The target is a DUF59 domain-containing protein from Chloroflexota.

Target sequence: MAKINEAEVMDALHECYDPEIPVNIVDLGLVYNVDINDDEGKVHVTMTLTAIGCPMAGEVISEVEMRIGQVENVKQCTVEITYTPPWSPDRMTEDAKWELGMI

Starting minibinder sequence: SRRFRRRSAMQLRFVRRWFAQLAAEDPRLGREHSREFERLVREHRRAVAAGDERRARRVNKQLWAVVMAFIRRLQ

This is the structural model for those sequences.
Amino acid sequence: MAKINEAEVMDALHECYDPEIPVNIVDLGLVYNVDINDDEGKVHVTMTLTAIGCPMAGEVISEVEMRIGQVENVKQCTVEITYTPPWSPDRMTEDAKWELGMI
Amino acid sequence: SRRFRRRSAMQLRFVRRWFAQLAAEDPRLGREHSREFERLVREHRRAVAAGDERRARRVNKQLWAVVMAFIRRLQ
């Protein structure tokens, strides 16, 4: 099978935003793991939520699935939400911290 | 400016939502931190109303310091 380009998967994730916070989910530190299976054309994303706006989870999951599903050679994307380990503000990139007024 | 006010409102909403969730998890610690947190919210709003961007940024950092202290006590 043709290989899935990990960089393109990460680029797709950088296009996914929290519905209320103008920062992408990667910079917010919400993405814990991206597992790529080239043989089956599958991408499995393990991520969390900030525990704020929990009702928005469906929108974020759908956005991730749609954008990663558009990456070449991806046949299926699944998203798993976990709160282990708990999200912490320290997981944010410096750019996200600046945007949110932490620094 | 209008951009400053919008960004400040988003920042305040985010840190307030985070504090509220922590307080729901441990109401005793929430009450303990609440007076200082709410005083800082008022200071932030006054700084924004005055257009004082440096003060608004400084107070927002203080709001996060309260949240981080709260988080450390829950762990």

All structures and binding outcomes here are computed predictions, not laboratory measurements.

## Candidate 1: Q11N+R17H

On the binder's first helix, Q11 hydrogen-bonds to the backbone of target E99 and rests against L100, while binder R17 forms a salt bridge with target E20. Q11N+R17H is predicted to bind worse than the starting design. N11 finds a backbone bond to target L100, but H17 only grazes target T50 and A51. The lost salt bridge is a likely cost, though the mutations are not separated.

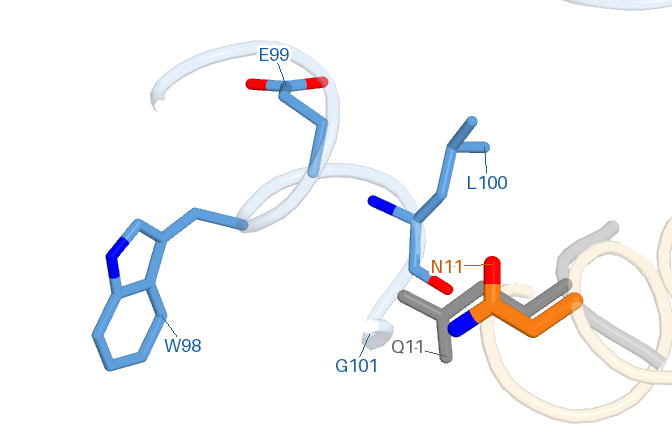
Q11N near target E99 and L100, with the old side chain gray, the new one orange and target residues blue. Here and below, any dashes link polar atoms that lie close in one sampled model; the discussion ignores those that don't recur across predictions.

## Candidate 2: M10W+R17F

Aromatic rings replace R17 and first-helix M10, which lies against target P22 and L100. Computed binding goes down. W10 keeps only target P22, and F17 meets target A51 instead of E20. Added bulk apparently cannot make up for the lost contacts.

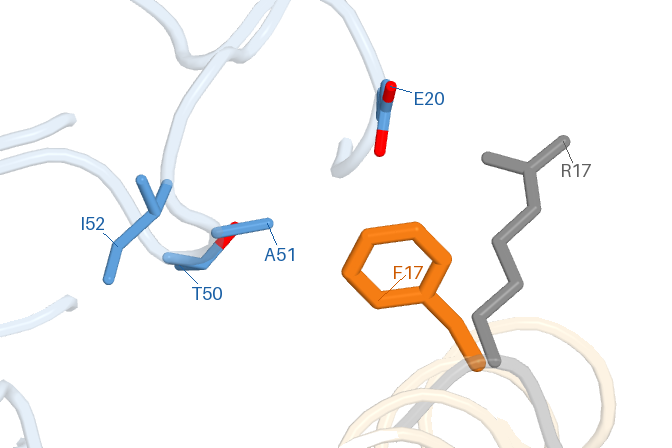
R17F beside target E20, T50, A51 and I52.

## Candidate 3: R17V+W64V

Valines replace R17 and third-helix W64, which covers target P89 and M102. The pair is predicted to be harmful. V17 touches target E20 without pairing charges, and V64 reaches only target M102. Either loss could be responsible.

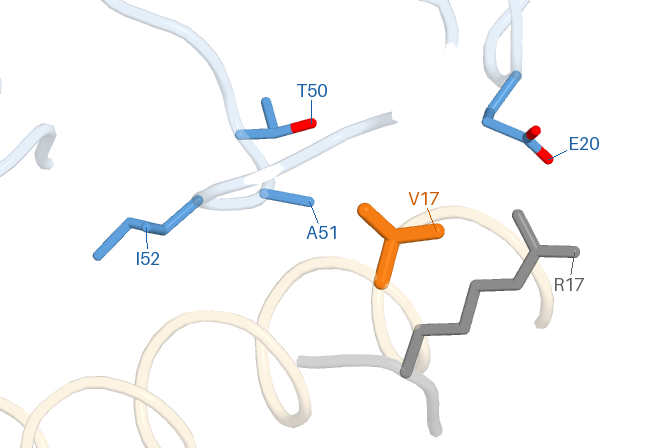
R17V with target E20, T50, A51 and I52.

## Candidate 4: W64S

The tryptophan over target P89 and M102 now changes alone. The candidate is predicted to bind more weakly. S64 scarcely reaches M102, and binder I71 loses P89. Although contacts appear elsewhere, the broad ring seems to supply packing that a small side chain cannot.

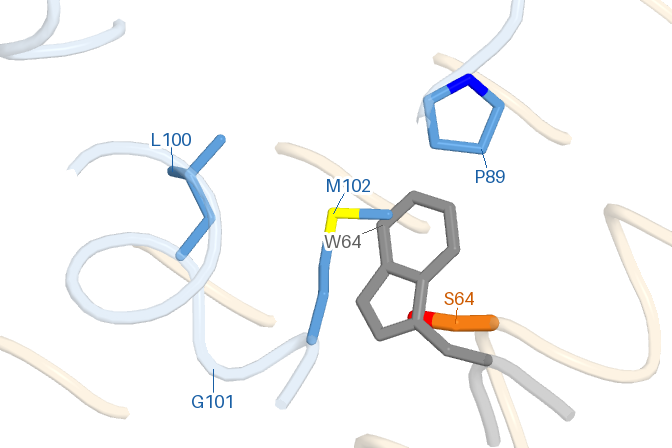
W64S near target P89 and M102.

## Candidate 5: R13A+R17K

First-helix R13 only brushes target E20, the partner of binder R17. Mutating both is predicted to be harmless, and the starting design remains the best so far. A13 has no lasting contact, while K17 preserves the salt bridge. Positive charge at position 17 probably matters more than arginine's particular shape.

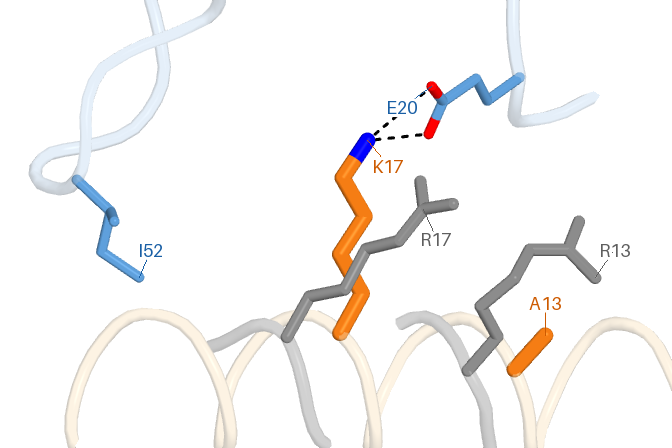
R13A+R17K beside target E20 and I52.

## Candidate 6: R57H+M68I

On the third helix, R57 skims target G101 and I103, and M68 leans on target P89. Computed binding is about unchanged, and neither mutation is kept. H57 settles against G101, but I68 makes only slight contact with P89 and binder K61 loses I103. Gains and losses may cancel.

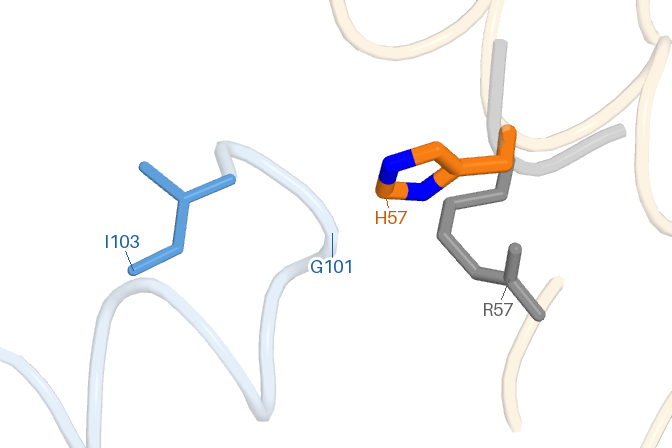
R57H near target G101 and I103.

## Candidate 7: N60M

Third-helix N60 lies against target G101 and hydrogen-bonds to the backbone of L100 and G101. N60M is predicted to bind better and becomes the best design so far. M60 keeps the G101 contact without those bonds, and binder W64 now bonds to the L100 backbone. Removing asparagine may free a backbone carbonyl for the tryptophan's ring NH.

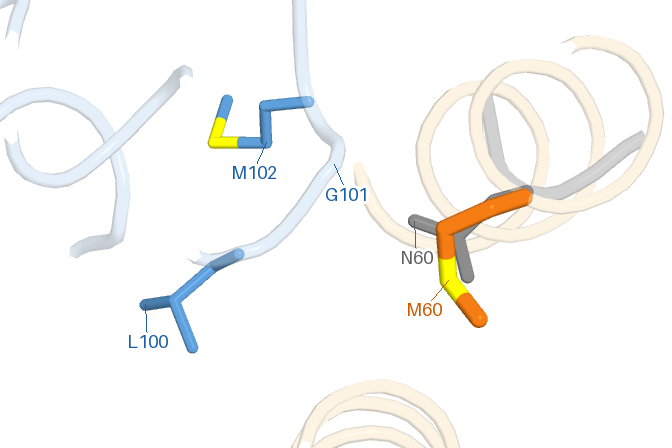
N60M alongside target L100, G101 and M102.

## Candidate 8: W64R

With M60 in place, W64 both covers target P89 and M102 and bonds to L100. W64R is predicted to bind far worse. No reliable bound arrangement emerges, so its contacts cannot be described. A flexible, charged side chain is presumably a poor substitute on this nonpolar patch.

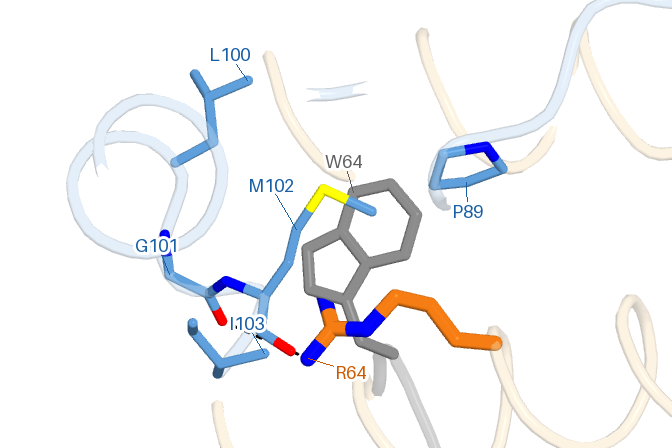
W64R with target P89, L100 and M102.

## Candidate 9: M10I

In the best design so far, M10 touches target I21, P22 and L100. M10I is predicted to be tolerated, with no clear gain, and is not kept. I10 retains only P22, suggesting that methionine's longer reach is dispensable.

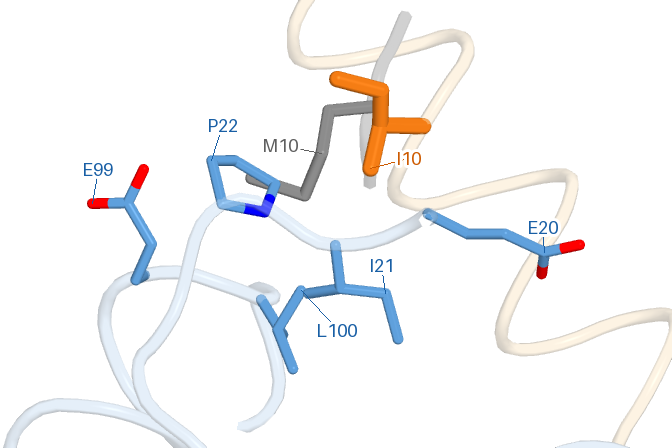
M10I near target I21, P22 and L100.

## Candidate 10: R7M+Q21D

On the first helix, R7 bonds to the backbone of target W98, and Q21 lightly contacts target T50, A51 and I52. Computed binding goes down. M7 merely brushes target E99, and D21 grazes target A51. The lost hydrogen bond, or a negative charge beside an uncharged loop, could explain the decline.

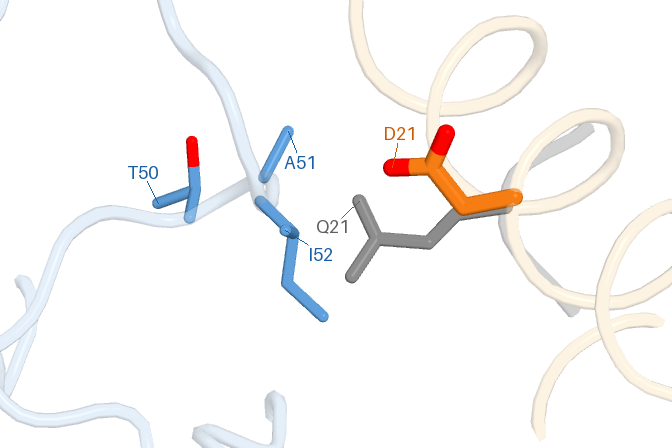
Q21D beside target T50, A51 and I52.

## Candidate 11: W18Q+K61Q

First-helix W18 sits against target W87 and P89, and third-helix K61 against target I103. This candidate is predicted to bind far more tightly, and both mutations join N60M in the best design so far. Q18 still touches W87 and adds a hydrogen bond to the backbone of target T50, while Q61 keeps I103. Binder R57 and M68 gain contacts with target W98 and D90, respectively. A slimmer side chain that satisfies a backbone polar group may seat the helices better, but neither mutation can be credited alone.

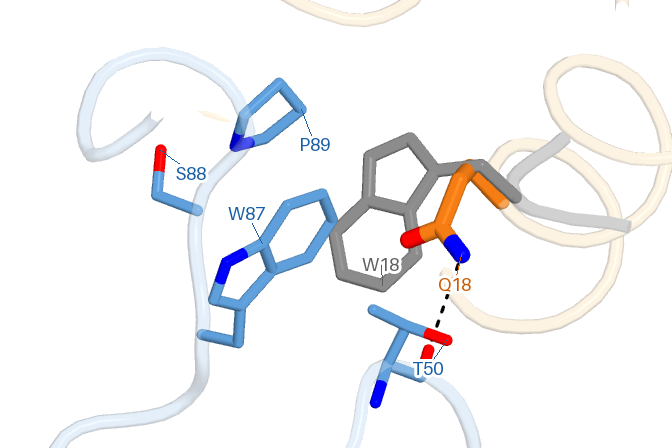
W18Q among target T50, W87, S88 and P89.

## Candidate 12: F14L+M68H

First-helix F14 nestles among target I21, T50, W87 and L100, while binder M68 spans target P89, D90 and M102. The pair is predicted to be severely damaging. L14 loses T50 and W87, H68 hardly reaches its neighbors, and binder Q21 loses its backbone bond to T50. Looser packing at either site plausibly contributes.

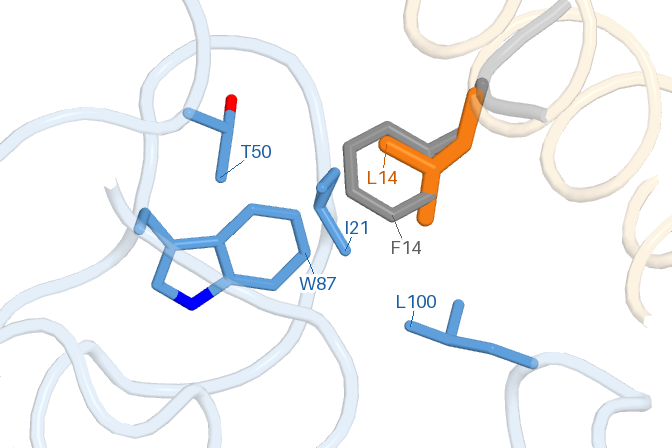
F14L among target I21, T50, W87 and L100.

## Candidate 13: F14Y

This mutation adds just a hydroxyl to the ring held by target I21, T50, W87 and L100. Computed binding goes down sharply. Like leucine, Y14 keeps only I21 and L100, and binder M10, Q18 and R57 also lose contacts. The pocket seems closely matched to phenylalanine, with little room or no suitable partner for a hydroxyl.

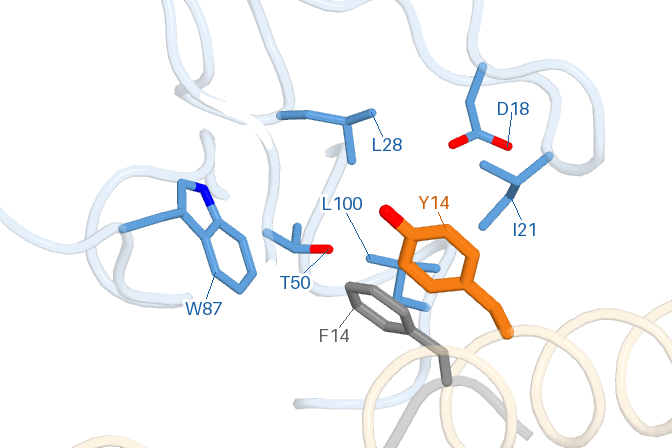
F14Y with target D18, I21, L28, T50, W87 and L100.

## Candidate 14: S34A+R55A

Neither S34 on the second helix nor R55 on the third makes lasting contact with the target. The mutations are predicted to be harmless but bring no gain and are left out. The alanines also lack stable contacts, which likely explains the indifference.

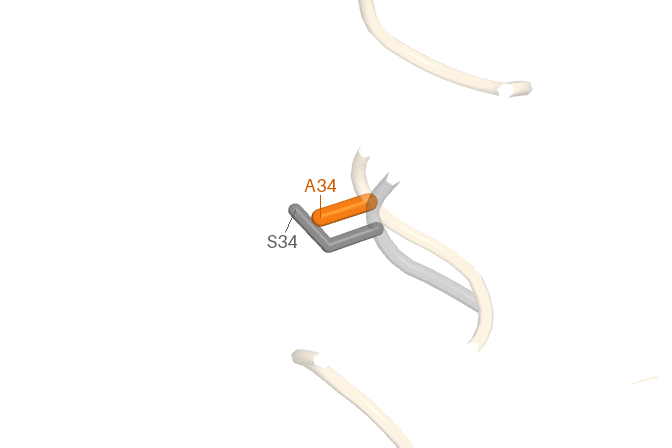
S34A, with no target residue near enough to draw.

## Candidate 15: R57L

Binder R57 now rests on target W98. With leucine there, computed binding holds roughly steady, and arginine is retained. L57 contacts target G101 instead, while binder M68 loses target M102. Position 57 appears adaptable, as the earlier histidine also suggests.

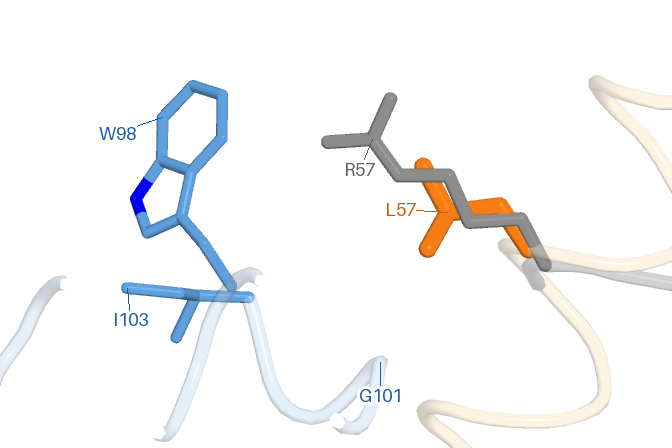
R57L near target W98, G101 and I103.

## Candidate 16: Q18V+W64R

Binder Q18 bonds to target T50 and touches W87; binder W64 engages target P89, M102 and the L100 backbone. The candidate is predicted to bind far more weakly and is discarded. It yields no dependable bound structure. W64R alone was predicted to be very harmful and may suffice to explain this, leaving the effect of Q18V unknown.

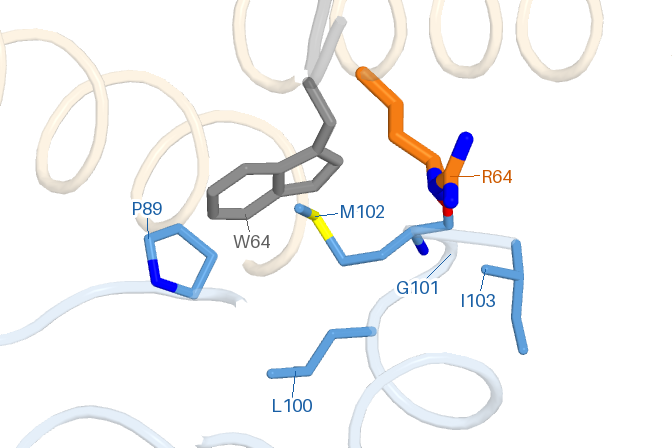
W64R beside target P89, L100 and M102.

## The final design

The best design overall is candidate 11, carrying W18Q+N60M+K61Q. It is predicted to bind far better than the start, with a confidently modelled interface.

Final sequence: SRRFRRRSAMQLRFVRRQFAQLAAEDPRLGREHSREFERLVREHRRAVAAGDERRARRVMQQLWAVVMAFIRRLQ

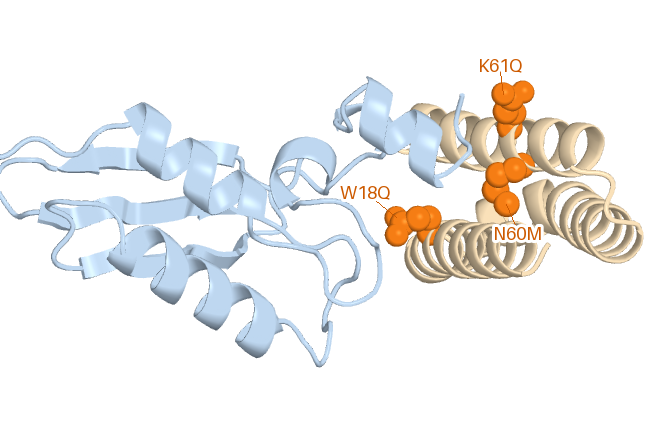
The final complex, with the target pale blue, the binder pale orange and the mutated side chains as orange spheres.

## What the predictions favor

The predictions favor two aromatic anchors on the binder: F14 among target I21, T50, W87 and L100, and W64 over target P89 and M102, bonded to the L100 backbone. Binder M10, M68 and I71 extend this packing, and methionine is preferred to asparagine at position 60.

Around the anchors, the favored side chains are polar. Arginine or lysine at position 17 pairs with target E20, and binder R7 pairs with target E99 in the final model. Glutamines at 11, 18 and 21 bond to the target backbone at E99, T50 and I52. Q18 is favored jointly with Q61, which rests on target I103.

Binder positions 13, 34, 55 and 57 appear permissive, and position 10 accepts isoleucine. The predictions argue against tyrosine at 14 and against small or positively charged residues at 64. Evidence from paired mutations also discourages shrinking F14, removing the charge at 17 or placing an acid at 21.